The target is a cytochrome b5 heme-binding domain-containing protein from Pichiaceae.

Target sequence: MYIAIKGTVFDVSHNQAAYGVGKGYHVFVGKDASRALGKSSLKPEDTSPDISWDYSTLTEKQLKVLDDWFTFFSNRYNIVGHVSDLPIKKKT

Starting minibinder sequence: SPALARIAEYLIESLAEQFGVSESEVRRLWRRVRRRNGDSDDYSEEMFAELVDAVKALVRRRRQ

None of these binders has been made or assayed; their structures and binding effects alike are predictions.

The first variant carries Q18Y in helix 1, where the binder's Gln18 hydrogen-bonds to the backbone of target Leu42 and rests against Leu42 and Lys43. Predicted association is disfavored relative to the parent sequence, the best design so far. Tyrosine reaches target Lys43 and Pro44 but gives up the backbone bond, a possible reason for the loss.

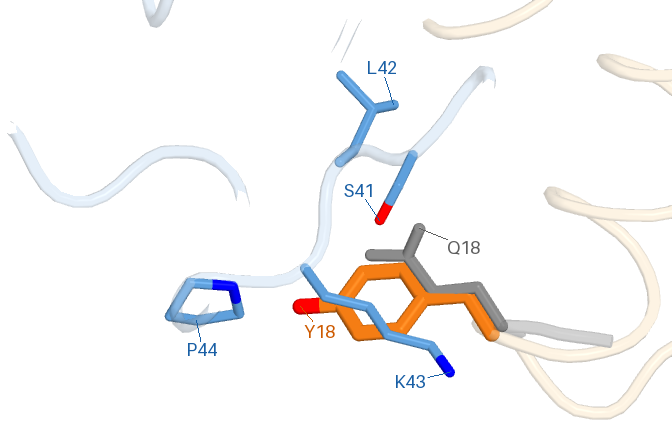
Q18Y beside target Leu42, Lys43 and Pro44, with the old side chain gray, the new orange and target residues blue. Dashes in these pictures mark polar contacts in a single prediction; the text counts only contacts that most of the models share.

E45Q and A49V alter helix 3 together. Binder Glu45 hydrogen-bonds to target Tyr19 and Tyr77 and forms a salt bridge with Arg76, while binder Ala49 lies against target Ala18, Gly24 and Tyr25. The predicted outcome is a loss of affinity. No reliable binding geometry emerges, so either the missing charge or valine's bulk could be responsible.

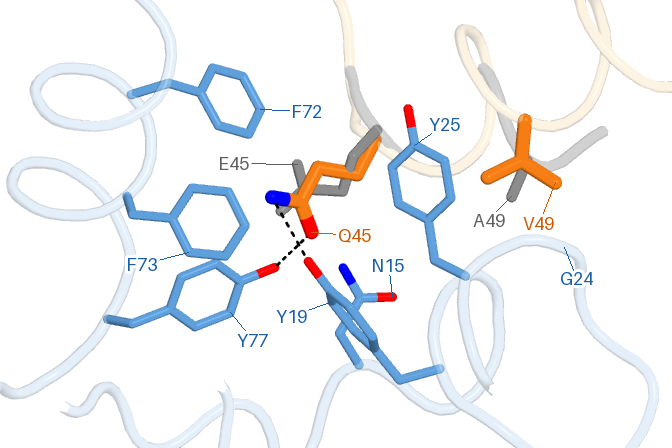
E45Q and A49V near target Tyr19, Gly24, Tyr25 and Tyr77.

S14W replaces a helix 1 serine that hydrogen-bonds to the backbone of target Ser40. Modelled binding is far worse than that of the parent sequence. The binder cannot be placed with confidence; plausibly, an indole is too large to sit so near the target's backbone.

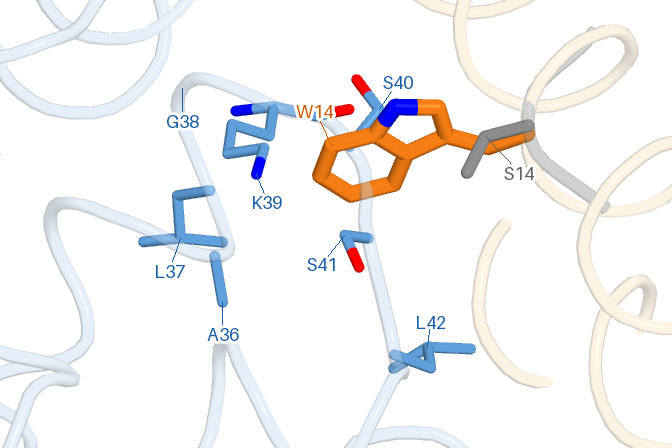
S14W overlaid on the earlier pose, near target Lys39, Ser40 and Ser41.

I7Y changes a helix 1 isoleucine that touches target Trp69. With this mutation, the binder is predicted to hold the target more firmly. Tyrosine keeps that contact, reaches target Ser40 and Val65, and hydrogen-bonds to Tyr25, apparently combining broader packing with a polar anchor. I7Y joins the parent sequence.

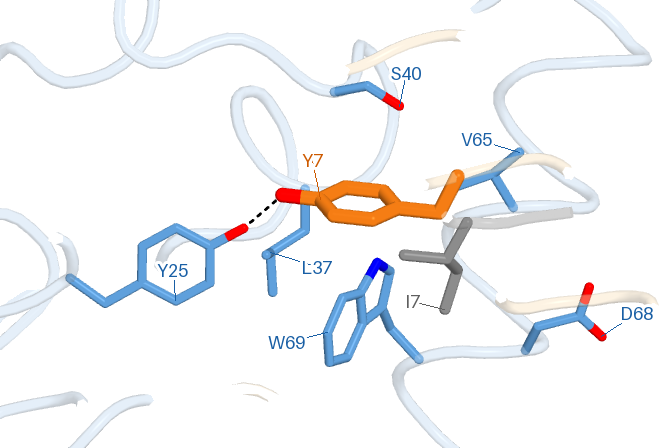
I7Y among target Tyr25, Ser40, Val65 and Trp69.

F48M replaces a helix 3 phenylalanine nestled against target Tyr25 and Trp69. The computed outcome for target engagement is a large loss. Methionine retains only the Tyr25 contact, suggesting that a flexible chain bridges the two aromatic residues less well than a flat ring.

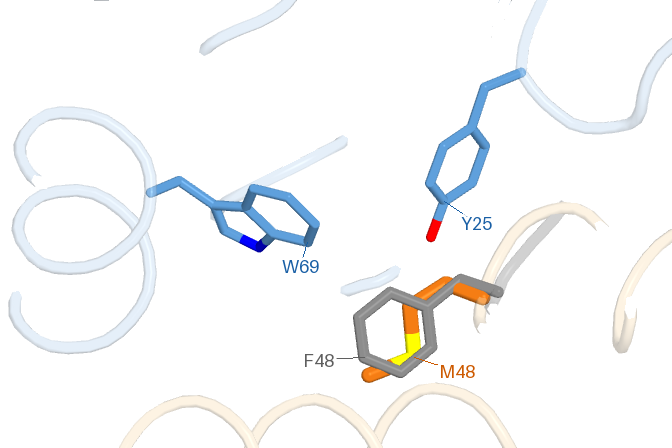
F48M beside target Tyr25 and Trp69.

Y7F removes the hydroxyl through which binder Tyr7 bonds to target Tyr25. In the modelled complex, this is an affinity-reducing change. Phenylalanine touches target Val65, Asp68 and Trp69 but loses the hydrogen bond and the Ser40 contact, implying that the ring alone does not supply tyrosine's full benefit.

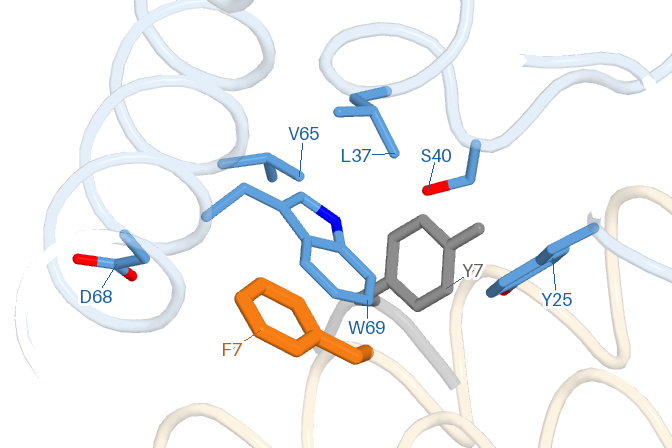
Y7F among target Tyr25, Val65, Asp68 and Trp69.

A49S adds a hydroxyl to the helix 3 alanine facing target Ala18, Gly24 and Tyr25. Predicted association is on par with the parent sequence. Serine hydrogen-bonds to the backbone of those residues, but the cost of stripping water from its hydroxyl may cancel the gain. Alanine is retained.

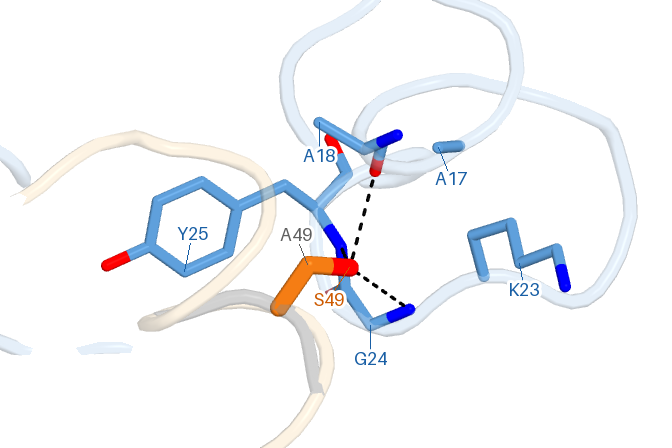
A49S beside target Ala18, Gly24 and Tyr25.

S44T affects the loop just before helix 3, where binder Ser44 only grazes target Phe72. The prediction is a gain of affinity. Threonine settles against target Arg76, probably helped by its extra methyl group, and binder Leu4 gains contact with target Asp68. S44T is carried forward alongside I7Y.

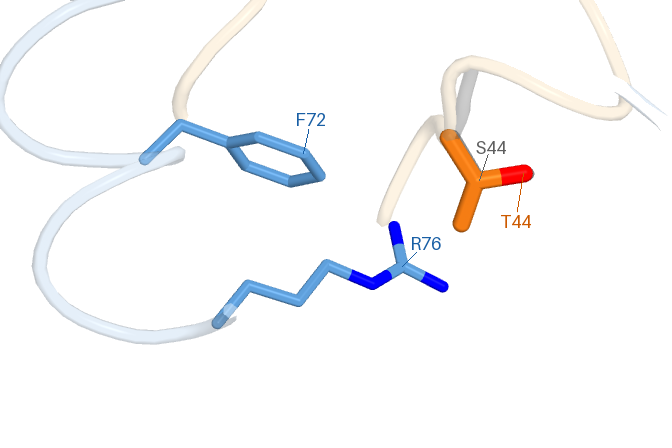
S44T near target Phe72 and Arg76.

Y7F is now made in the parent sequence containing Thr44, where binder Tyr7 still bonds to target Tyr25. Its computed binding is far worse. The ring stays against target Val65 and Trp69 while the links to Tyr25 and Ser40 disappear, again pointing to the hydroxyl.

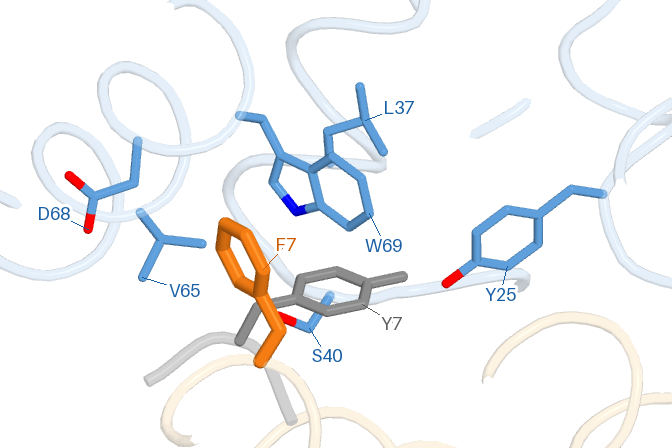
Y7F near target Tyr25, Ser40, Val65 and Trp69.

A3M and L11G change two marginal contacts: binder Ala3, in the N-terminal loop, brushes target Asp68, and binder Leu11, in helix 1, scarcely reaches target Tyr25 and Ser40. The binder is expected to hold the target much less firmly. Its placement is uncertain. Glycine may destabilize the helix, although the two mutations cannot be separated.

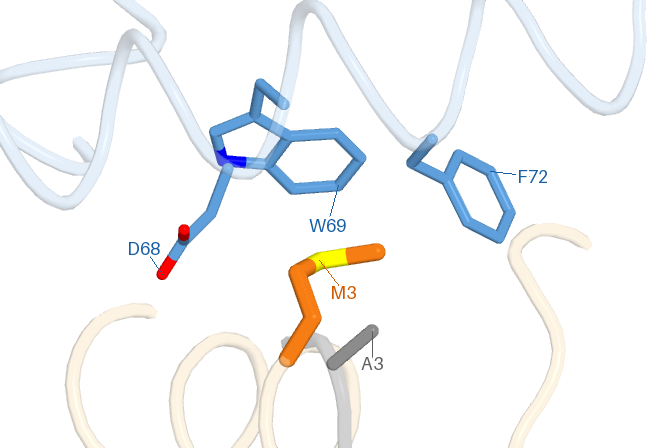
A3M near target Asp68, Trp69 and Phe72.

Q18Y is next paired with V52I. Binder Gln18 now touches target Lys43, while Val52 in binder helix 3 meets target Gly24, Tyr25 and Leu42. The predicted effect on engagement is a large loss. Both new residues keep these partners, but binder Ala49 loses target Gly24 and Tyr25. The larger isoleucine may lift helix 3 away, though Q18Y was already unfavorable alone.

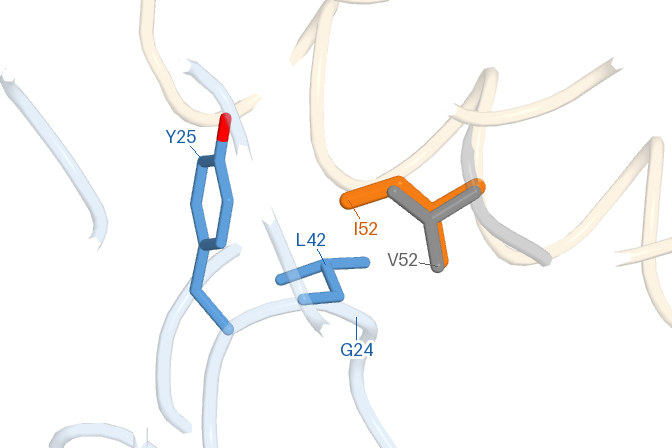
V52I beside target Gly24, Tyr25 and Leu42.

Y7N and F48I replace two binder rings that each contact target Tyr25 and Trp69. Together they are predicted to reduce affinity sharply. No dependable complex is obtained; presumably the smaller side chains leave this aromatic patch poorly covered, but their individual shares are unknown.

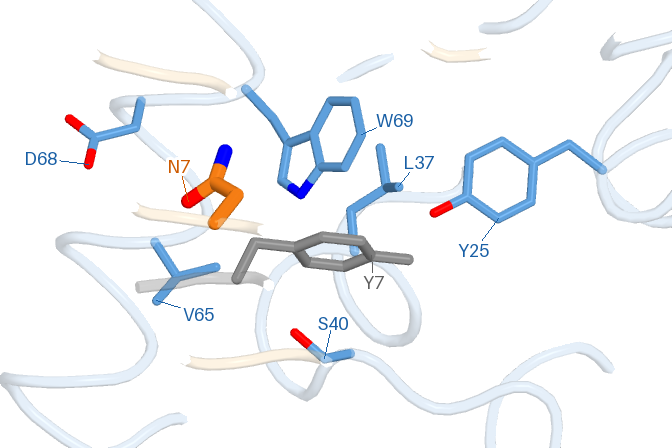
Y7N near target Tyr25, Ser40, Val65 and Trp69.

F48W enlarges the helix 3 ring that lies against target Tyr25 and Trp69. Modelled association is strongly disfavored relative to the parent sequence. Tryptophan keeps both partners, yet binder Tyr7 loses target Val65 and binder Val52 loses target Tyr25. The extra bulk seems to displace its neighbors, so shape probably matters here as well as aromaticity.

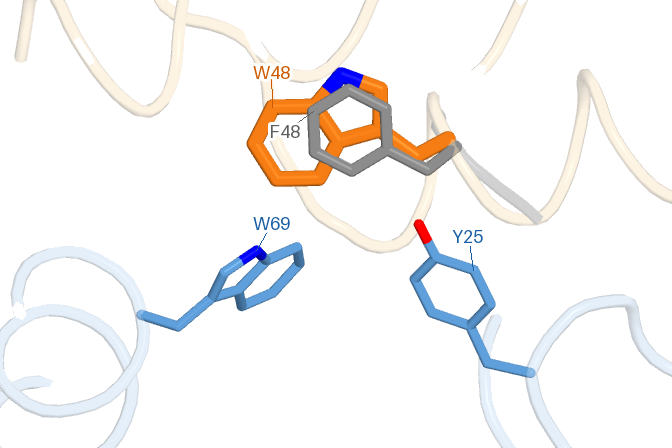
F48W beside target Tyr25 and Trp69.

E45R reverses the charge of binder Glu45, the partner of target Tyr19, Tyr77 and Arg76. The predicted outcome is a large loss of affinity. The new contacts cannot be assigned reliably, but arginine would likely repel target Arg76 and could not accept hydrogen bonds from the tyrosines as a carboxylate does.

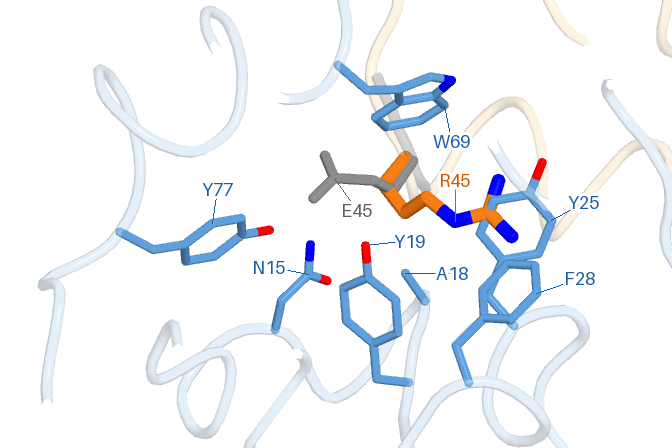
E45R overlaid on the earlier pose, near target Tyr19, Trp69 and Tyr77.

S14N and Q18M alter helix 1, where binder Ser14 bonds to the backbone of target Ser40 and binder Gln18 touches target Lys43. Computed binding is worse than for the parent sequence. Asparagine adds a backbone bond to target Lys39 and methionine adds packing against target Leu42, so the contacts do not explain the result.

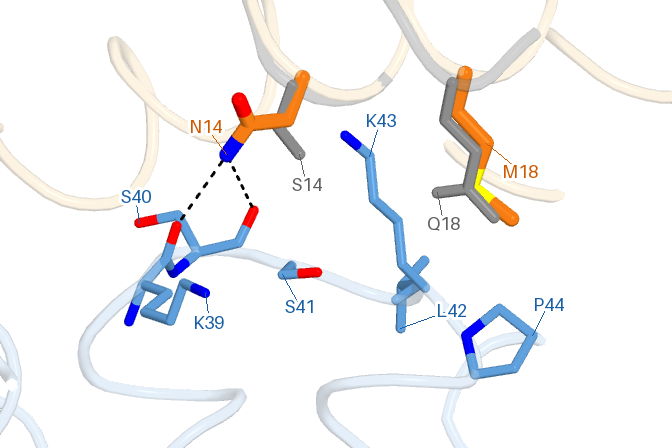
S14N and Q18M beside target Lys39, Ser40, Leu42 and Lys43.

E45M puts a nonpolar chain in place of binder Glu45, which combines its polar bonds with packing against target Tyr19, Trp69, Phe72 and Tyr77. The binder is predicted to grip the target far less firmly. Methionine meets target Ala18, Tyr19, Tyr25 and Trp69, but the hydrogen bonds and salt bridge vanish, and binder Glu46 also loses its bridge to target Arg76. Hydrophobic contact appears unable to replace this network.

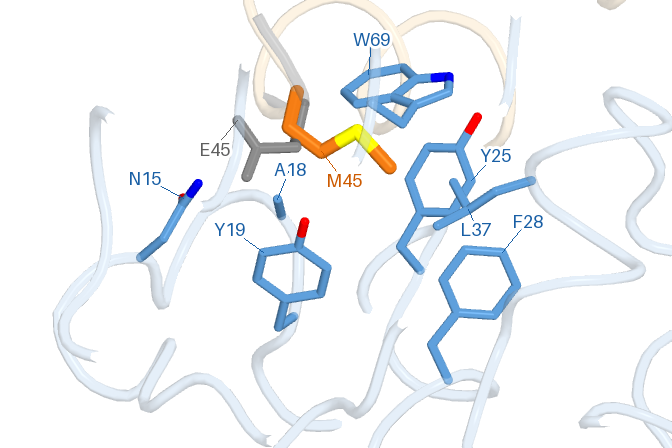
E45M among target Ala18, Tyr19, Tyr25 and Trp69.

Y7M replaces the binder tyrosine that bonds to target Tyr25 and touches Ser40, Val65 and Trp69. The modelled outcome for engagement is a large loss. Methionine lies toward target Asp68, Trp69 and Phe72, while binder Leu4 loses target Asp68 and Trp69. Once more, the missing anchor to Tyr25 is a likely cause.

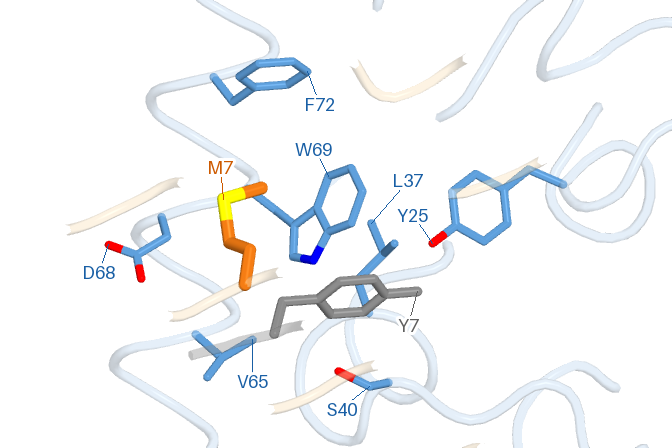
Y7M near target Tyr25, Asp68, Trp69 and Phe72.

Y10E and E45D replace a helix 1 tyrosine resting on target Val65 and shorten the helix 3 acid that engages target Tyr19, Tyr77 and Arg76. In the predicted complex, the pair is affinity-enhancing. Aspartate preserves the hydrogen bonds and salt bridge and adds contact with target Tyr25, whereas binder Glu10 only skims target Ser40. Elsewhere, binder Asp53 gains contact with target Lys23, and binder Arg6 loses its salt bridge to target Asp68. A shorter acid may seat helix 3 closer, but neither mutation can be credited alone. Both are kept.

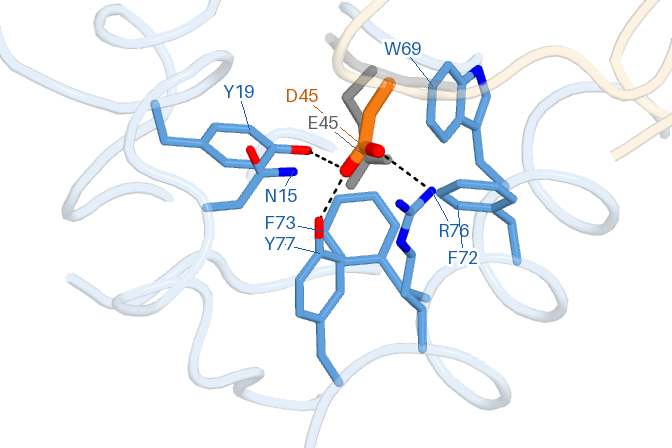
E45D among target Tyr19, Trp69, Phe72, Arg76 and Tyr77.

The best design overall combines I7Y, Y10E, S44T and E45D. It is predicted to bind far better than the starting minibinder, with a confidently modelled interface.

Final sequence: SPALARYAEELIESLAEQFGVSESEVRRLWRRVRRRNGDSDDYTDEMFAELVDAVKALVRRRRQ

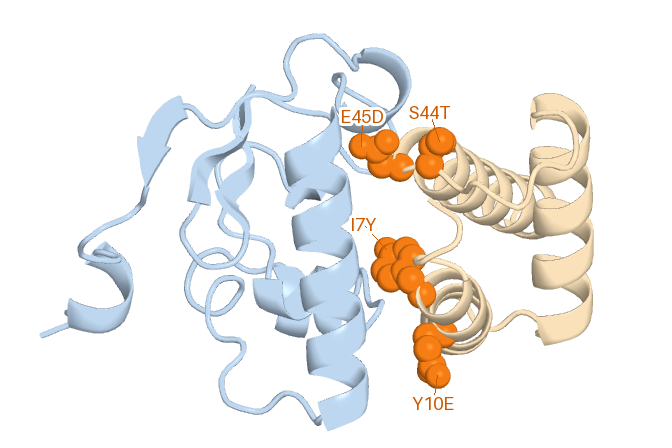
The final complex, with the target pale blue, the binder pale orange and side chains that differ from the start as orange spheres.

The predictions favor a binder that covers target Tyr25 and Trp69 with two well-fitted rings: tyrosine at binder position 7, whose hydroxyl bonds to Tyr25, and phenylalanine at 48, where both methionine and tryptophan fare much worse. They also favor a carboxylate at binder position 45 to engage target Tyr19, Tyr77 and Arg76, supported by threonine at 44. Aspartate at 45 is preferred in combination with Glu10, the only setting in which it is examined.

Around this core, the favored binder keeps Ser14 and Gln18 along the target loop from Ser40 to Lys43, a small residue such as alanine or serine at 49, and Val52 beside target Gly24. The predictions argue against removing or reversing the charge at 45, losing the hydroxyl at 7, and placing large aromatic residues at 14 or 18. Additional contacts alone do not reliably improve predicted binding.